The target was response regulator rcp1 from Cytophagales, and the sequence used may represent a single domain of it.

Target sequence: MLSTSTLSQTTDRLVYLVDDDEDDALLVQAAIHEAIPYCKVRVFQNGLVMLEIMAEPGAKPHLILLDMNMPHVHGLEILTNLKMNRQWADIPVIILTGSDDPEQIKLAYQLGAQTVINKPNKYTELVDIVMIIRQYWFSIARLPQADA

Starting minibinder sequence: SIEDLFRMLLTLGEVLIIKYIEEGKIDTDPADEVMDVIARIARIIVKNEDEEVYSRLIEELIEESGLYKDFFREVLEKLKRVVKKIRGN

Computed backbone of the complex, before any changes:
């Protein structure tokens, strides 16, 4: 199941996951590990910390998974900061939300989210979502080179 | 389903093993042995819905494992929280 080659391989893909709920973040990490085993995931419980890391020199993520409803800094505020910075604006942002508020969903798209996805109730559904993200963003879509 | 829960618990365990290896707390050589203990933990959780029961059984397993007891206790605590969410506790 787990192999040492997975731990030492150079990865082609880097995903940033921003979610203040440690348990939800662990589930998303597990889903990515299952669906995209060579993808490196970096988890931030605080979106402002992610923005500080983004400001440092170095590789940028190919994709950001961003929780919308966080208690200290709302995901829409993080999204705004990402899309207003020319160095980061072309990085795809996918919003994960438990909200059915159509005004928040509309605002996320207006602020530049590539898509808004409802958080599923079941882990297998989360794995399925991540498989779709892999197929579209890492196989079909042409991404800007974040680490050029 | 029981099979879905087991698979989820195994995958969560793998993620935690990778994290500990990256932090230098577990060597890469025994990863298969560590994963075998994780699989046994997952089986105990799947077969026992009562948190007090599976926690006791898993603590006994951890004491018998010898190495990496702190890691396995951390795994148990994280798995308990996720299982509570899923089982509605």
């Amino acid at each position: 199941m787990l192999s040492t080659s997975t731990l030492s391989q150079t990865t082609d893909r880097l995903v940033y996951l921003v979610d203040d709920d440690e348990d939800d973040a662990l589930l998303v990490q597990a889903a990515i590990h299952e669906a995209i085993p060579y993808c490196k995931v970096r988890v931030f419980q605080n979106g402002l910390v992610m923005l500080e890391i983004m400001a440092e020199p170095g590789a940028k993520p190919h994709l950001i998974l961003l929780d919308m409803n966080m208690p200290h800094v709302h995901g829409l505020e993080i999204l705004t900061n990402l899309k207003m910075n020319r160095q980061w604006a072309d990085i795809p942002v996918i919003i994960l939300t438990g909200s059915d508020d159509p005004e928040q969903i509309k605002l996320a798209y207006q602020l530049g989210a590539q898509t808004v996805i409802n958080k599923p109730n079941k882990y297998t559904e989360l794995v399925d979502i991540v498989m779709i993200i892999r197929q579209y963003w890492f196989s079909i879509a042409r991404l800007p080179q974040a680490d050029a | 389903s029981i099979e879905d829960l087991f698979r989820m618990l195994l995958t969560l365990g793998e993620v935690l093993i990778i994290k500990y290896i990256e932090e230098g707390k577990i060597d890469t050589d025994p990863a298969d042995e560590v994963m075998d203990v994780i699989a046994r933990i997952a089986r105990i959780i799947v077969k026992n819905e009562d948190e007090e029961v599976y926690s006791r059984l898993i603590e006994e397993l951890i004491e018998e494992s010898g190495l990496y007891k702190d890691f396995f206790r951390e795994v148990l605590e994280k798995l308990k929280r996720v299982v509570k969410k899923i089982r509605g506790n």

Every structure and every effect on binding described here was computed rather than measured.

## Step 1: R7L, V15R, K85H

Together, R7L, V15R and K85H were predicted to be severely damaging. In the starting design, which served as the first reference, binder Arg7 in helix 1 formed a salt bridge with target Glu34, and binder Val15 rested against target Gln29, Ala30 and His33. In helix 4, binder Lys85 paired with target Asp21 and Asp24. The variant could not be placed reliably on the target. Weakened charge pairing or crowding by Arg15 may have been responsible, but the effects could not be separated.

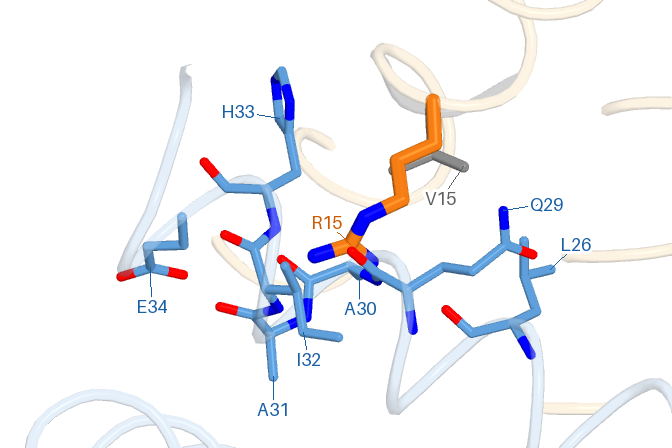
V15R, laid onto the reference pose near target Gln29, Ala30 and His33, with the old side chain in gray, the new one in orange and target residues in blue. Here and below, any dashes link polar atoms that lie close in one sampled model; the text counts only contacts that most of the models share.

## Step 2: E14K, I18T, V82P

The combination of E14K, I18T and V82P was also predicted to be severely damaging, and it yielded no dependable binding pose. Binder Glu14 had hydrogen-bonded to target His33, while binder Ile18 and Val82 had touched target Leu2 and Leu27, respectively. The charge reversal, the loss of nonpolar surface and a proline within helix 4 were all plausible causes.

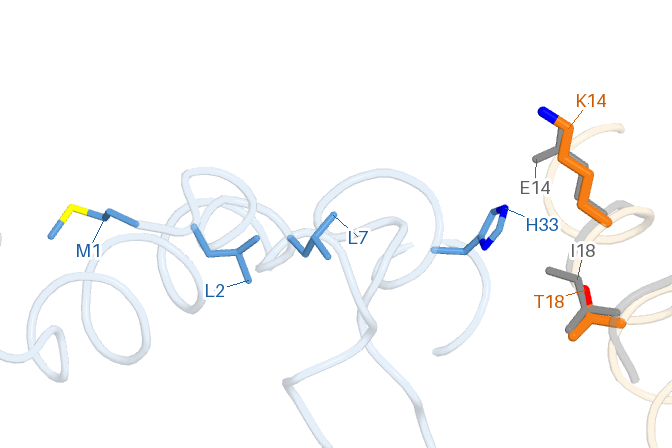
E14K and I18T with target Met1, Leu2 and His33.

## Step 3: T11Y

T11Y was predicted to be tolerated, with essentially no net change. Binder Thr11 in helix 1 had lain against target Ala30 and His33, whereas the larger tyrosine met Gln29 and His33 in a shifted pose. Binder Met8 exchanged target Tyr123 for Ala30, binder Leu12 left target Leu26, and the hydrogen bond from binder Glu14 was lost. Target Glu22 gained a salt bridge with binder Lys19 but also came close to the like-charged binder Glu74. Gains and losses apparently cancelled, and the starting design remained the reference.

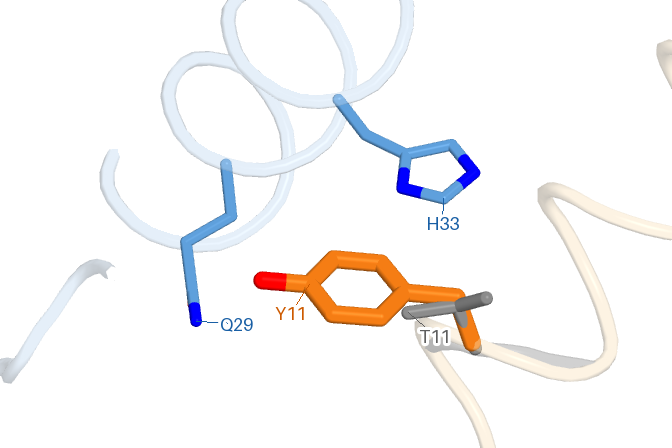
T11Y with target Gln29 and His33, the old binder laid onto the new pose.

## Step 4: L12A, I86V

Pairing L12A with I86V was predicted to be advantageous. Binder Leu12 in helix 1 had contacted target Leu26 and Ala30. Alanine kept only Leu26, which binder Val15 now reached as well. Binder position 86 in helix 4 had no persistent target contact before or after. A smaller residue at position 12 may have let helix 1 settle more snugly, although neither substitution was tested alone. Both were carried into the new reference.

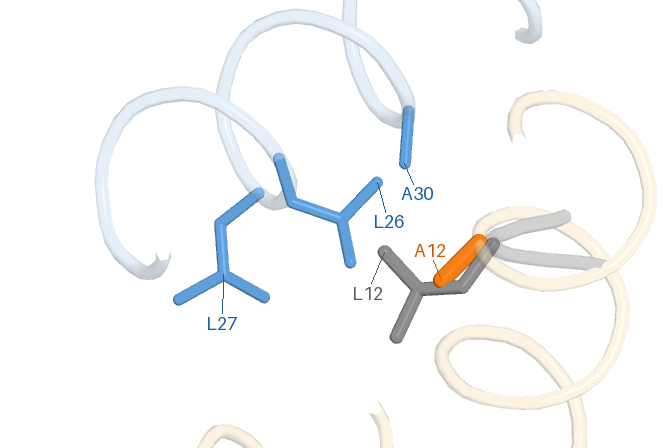
L12A with target Leu26, Leu27 and Ala30.

## Step 5: D4V, L16I, K85R

A severely damaging effect was predicted for D4V, L16I and K85R together. In helix 1 of the reference, binder Asp4 touched target Thr124 and binder Leu16 touched target Leu26, while Lys85 in helix 4 bridged the target's Asp21 and Asp24. No reliable complex emerged for the variant. Arginine preserved the positive charge at position 85, so its different shape or either change in helix 1 could have been at fault.

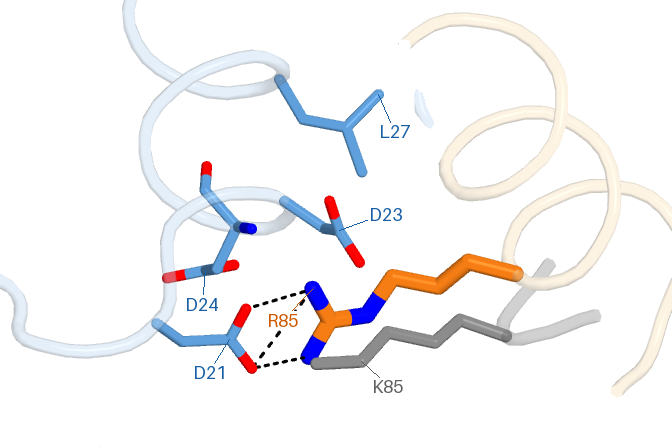
K85R with target Asp21, Asp23 and Asp24.

## Step 6: E14Y

On its own, E14Y was predicted to be damaging. Binder Glu14 had both leaned on target His33 and hydrogen-bonded to it. Tyrosine retained the packing without the bond, the pose moved, and binder Val15 lost touch with His33. An aromatic ring therefore seemed a poor replacement for a carboxylate beside this histidine.

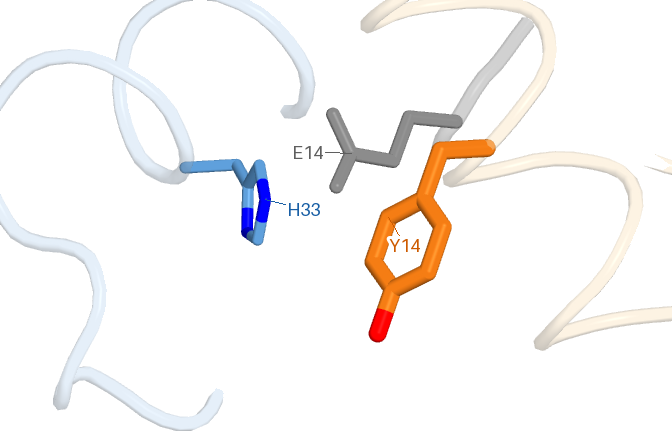
E14Y with target His33.

## Step 7: M8I

The helix 1 substitution M8I was predicted to be damaging. Binder Met8 had spanned target Leu27 and Tyr123, but isoleucine reached only Tyr123. Contacts of binder Asp4 with target Thr124 and of binder Val82 with target Asp23 also disappeared. The long, flexible methionine probably filled this hydrophobic patch better than a shorter, branched side chain could.

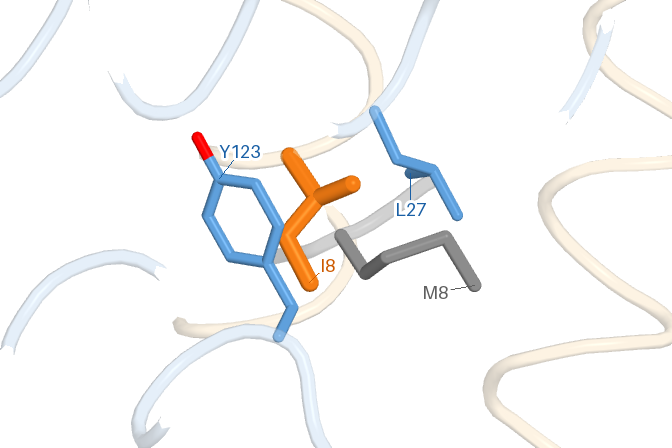
M8I with target Leu27 and Tyr123.

## Step 8: K85N

K85N was predicted to be severely damaging, leaving the binder without a well-defined position on the target. Binder Lys85 had lain along target Asp23 while forming salt bridges with Asp21 and Asp24. Asparagine is shorter and neutral, and presumably could neither reach across this acidic cluster nor offset its charge.

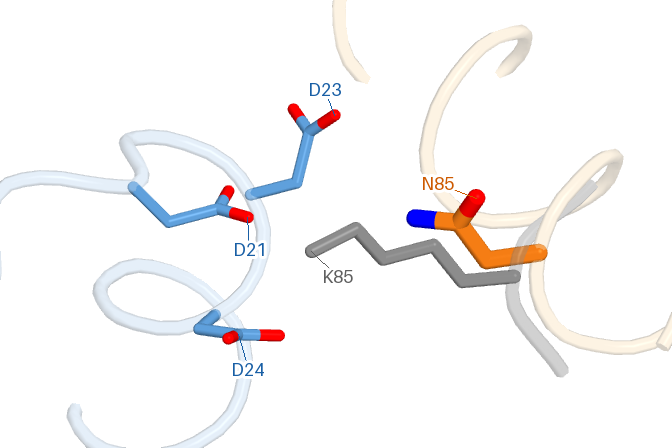
K85N with target Asp21, Asp23 and Asp24.

## Step 9: T11Y

Introduced into the reference carrying Ala12 and Val86, T11Y was predicted to be advantageous. The binder's tyrosine kept the threonine's contacts with target Ala30 and His33 and extended to Glu34, without the rearrangement seen in step 3. Trimming the neighbouring binder residue 12 may have allowed the ring to fit, which would explain why the same substitution fared differently in the two backgrounds. This variant became the reference.

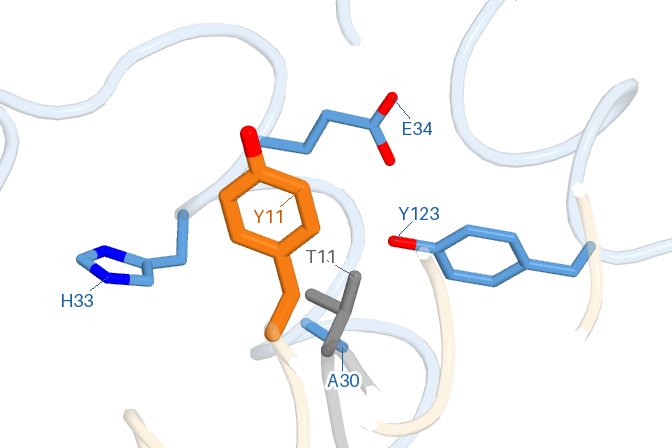
T11Y with target Ala30, His33, Glu34 and Tyr123.

## Step 10: K85E

Charge reversal by K85E was predicted to be severely damaging. The salt bridges from binder Lys85 to target Asp21 and Asp24 were lost, and the glutamate sat close to target Asp21 and Asp23. Attraction had probably given way to repulsion, supporting the inference from K85N that this site favored a positive charge.

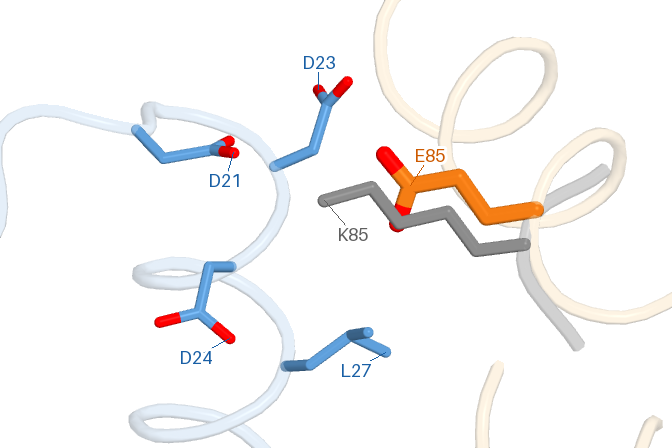
K85E with target Asp21, Asp23 and Asp24.

## Step 11: L5E, K25E, A31T

As a set, L5E, K25E and A31T were predicted to be advantageous. These binder positions lay in helix 1, a loop and helix 2, respectively, and none engaged the target consistently in either design. The contacts thus offered no explanation, and no single substitution could be credited. All three were retained in the new reference.

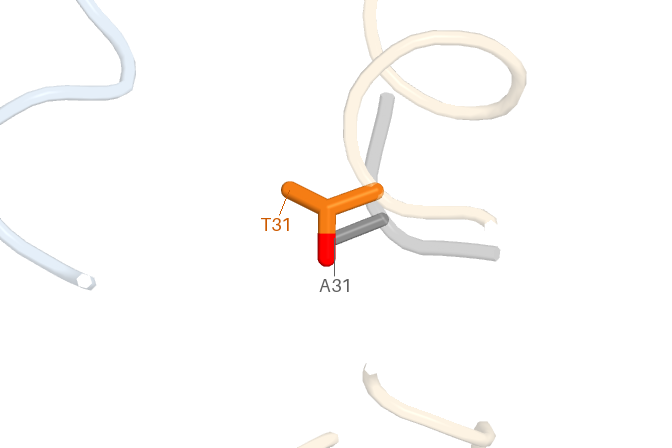
A31T, with no target residue close enough to be drawn.

## Step 12: L79F, N89Q

L79F with N89Q was predicted to be severely damaging. Neither binder position 79 in helix 4 nor position 89 at the chain's end had lasting contact with the target, before or after. The bulkier phenylalanine might have disturbed the binder's own packing, but the interface did not reveal the cause.

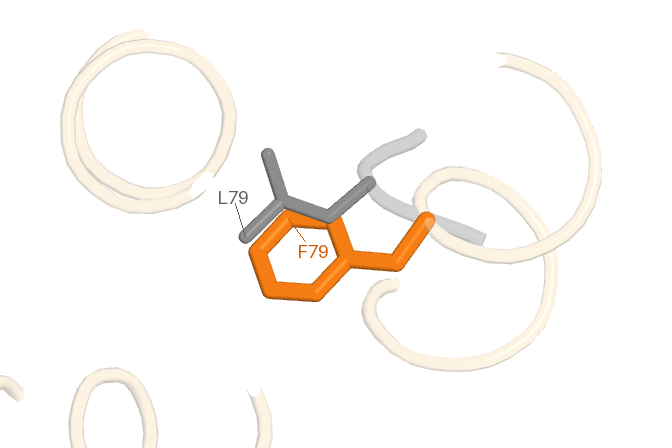
L79F, with no target residue close enough to be drawn.

## Step 13: I17Y, D32E, N89Q

For I17Y, D32E and N89Q combined, the predicted effect was severely damaging, and no trustworthy pose was obtained. Binder Ile17 in helix 1, Asp32 in helix 2 and the terminal Asn89 had made no regular target contacts, so the loss went unexplained. N89Q was shared with step 12 but was never examined alone.

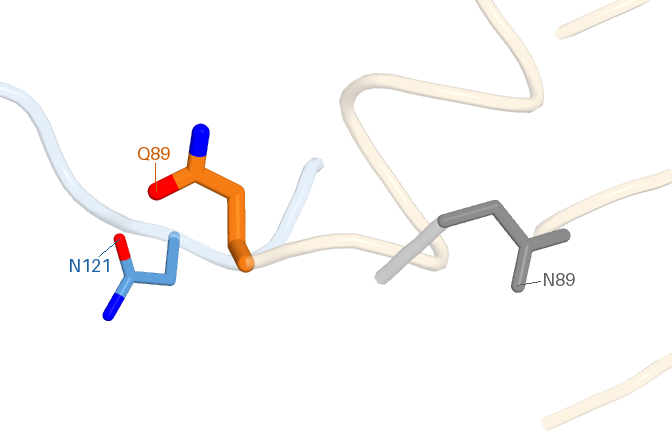
N89Q with target Asn121, the variant laid onto the reference pose.

## Step 14: I21L

Although chemically conservative, I21L was predicted to be severely damaging. Binder Ile21 in helix 1 had not been part of the interface, yet the variant lacked a reliable binding mode. An indirect effect on the binder's fold was conceivable, but the contacts gave no evidence of it.

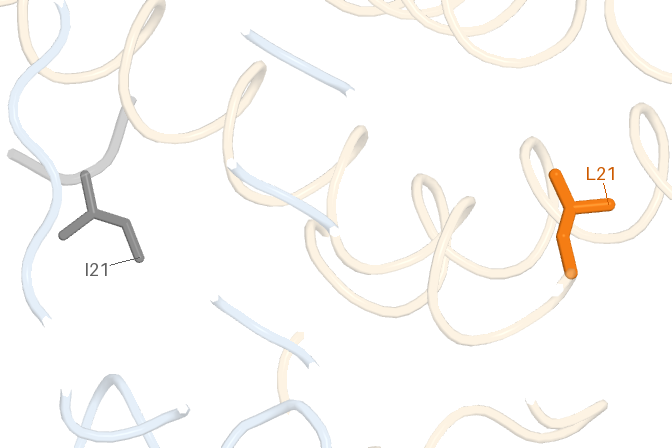
I21L laid onto the reference pose, with no target residue close enough to be drawn.

## Step 15: E63K

E63K, in binder helix 3, was likewise predicted to be severely damaging. Glu63 had no stable contact with the target, and the lysine variant could not be positioned with confidence. No lost target contact at this position accounted for the result.

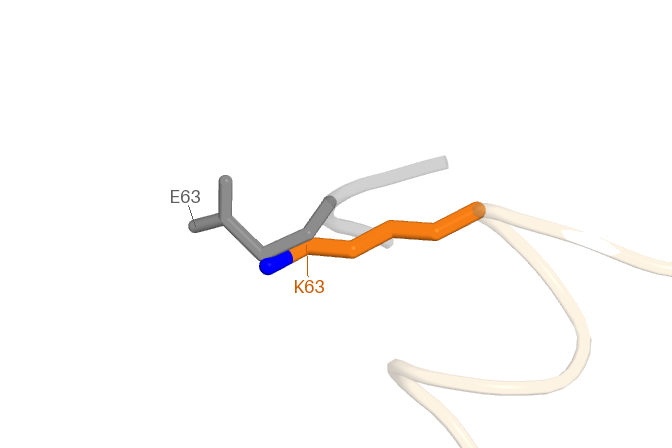
E63K laid onto the reference pose, with no target residue close enough to be drawn.

## Step 16: V82S

A damaging effect was predicted for V82S. From helix 4, binder Val82 had nestled against target Asp23, Leu26 and Leu27, whereas serine only grazed the leucines. The small, polar side chain probably left their hydrophobic surface poorly covered.

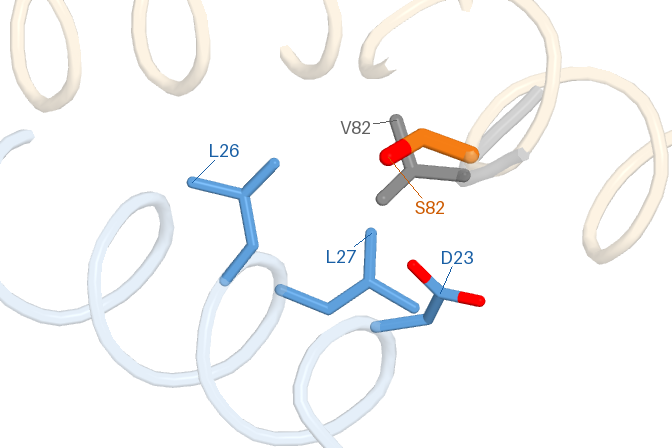
V82S with target Asp23, Leu26 and Leu27.

## Step 17: E14Q

E14Q was predicted to be severely damaging and gave no dependable pose. Binder Glu14 had rested against target Leu2 and His33 and hydrogen-bonded to the latter. Glutamine has nearly the same shape and can still form hydrogen bonds, which suggested that the charged carboxylate itself mattered, in keeping with E14Y.

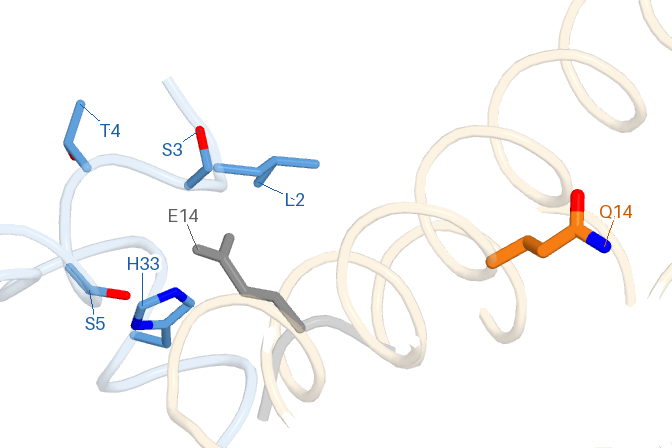
E14Q with target Leu2, Ser3 and His33, the variant laid onto the reference pose.

## Step 18: E14R, V86E

Made together, E14R and V86E were predicted to be severely damaging, with the binder's placement again uncertain. Arginine removed the binder's carboxylate beside target His33, while glutamate put a charge where binder Val86 had just brushed target Leu27. The result agreed with the other changes at position 14, although either substitution could have contributed.

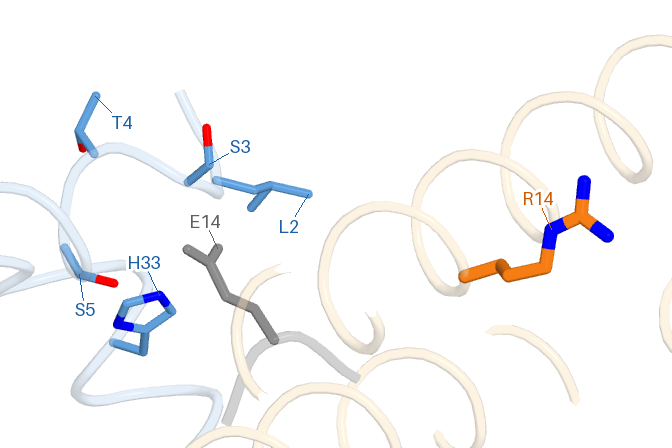
E14R with target Leu2, Ser3 and His33, the variant laid onto the reference pose.

## Step 19: A12G, L16A, K85V

The set A12G, L16A and K85V was predicted to be severely damaging, and no credible complex was modelled. Binder Ala12 and Leu16 had both covered target Leu26, and binder Lys85 had paired with target Asp21 and Asp24. Reduced hydrophobic packing, a helix-weakening glycine and the missing charge may each have played a part.

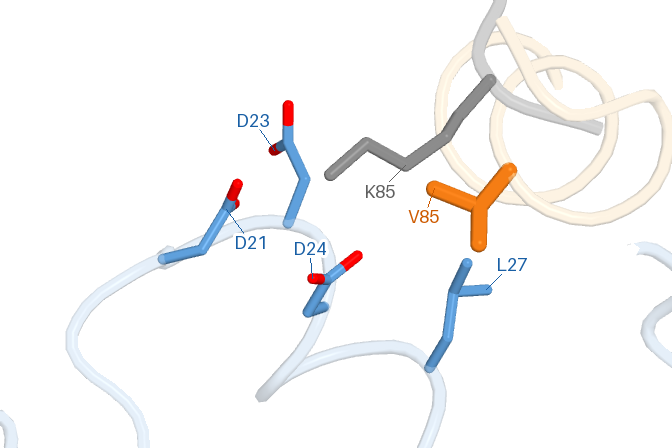
K85V with target Asp21, Asp23 and Asp24.

## Final design and target preferences

The best design was the reference established in step 11, carrying L5E, T11Y, L12A, K25E, A31T and I86V. It was predicted to be far better than the starting design, with a confidently modelled interface.

Final minibinder sequence: SIEDEFRMLLYAGEVLIIKYIEEGEIDTDPTDEVMDVIARIARIIVKNEDEEVYSRLIEELIEESGLYKDFFREVLEKLKRVVKKVRGN

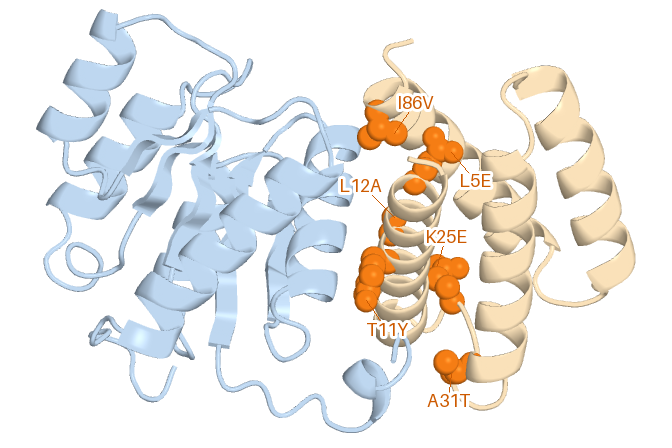
The whole final complex, with the target in pale blue, the binder in pale orange and side chains that differ from the start as orange spheres.

The predictions favored a hydrophobic centre, built from binder helices 1 and 4, over target Leu26 and Leu27. It called for a long, flexible Met8 reaching Leu27 and Tyr123 and a nonpolar Val82 against both leucines, with Ala12, Val15 and Leu16 also covering Leu26. Binder Tyr11 lay across target Leu2, Ala30, His33 and Glu34, but its ring was an advantage only after Ala12 and Val86 were in place.

Around this centre, the predictions favored complementary charged groups, most clearly binder Lys85 at target Asp21 and Asp24 and the carboxylate of binder Glu14 at target His33. Binder Lys78 paired with target Glu22, Arg81 with Glu22 and Asp23, and Arg7 with Glu34, while binder Asp4 touched target Thr124, although none of these was probed individually. The changes to avoid were a neutral or acidic residue at binder position 85, loss of the carboxylate at 14, a shorter branched side chain at 8 and a small polar one at 82. The predictions also favored keeping binder Ile21 and Glu63, even though both lay outside the interface.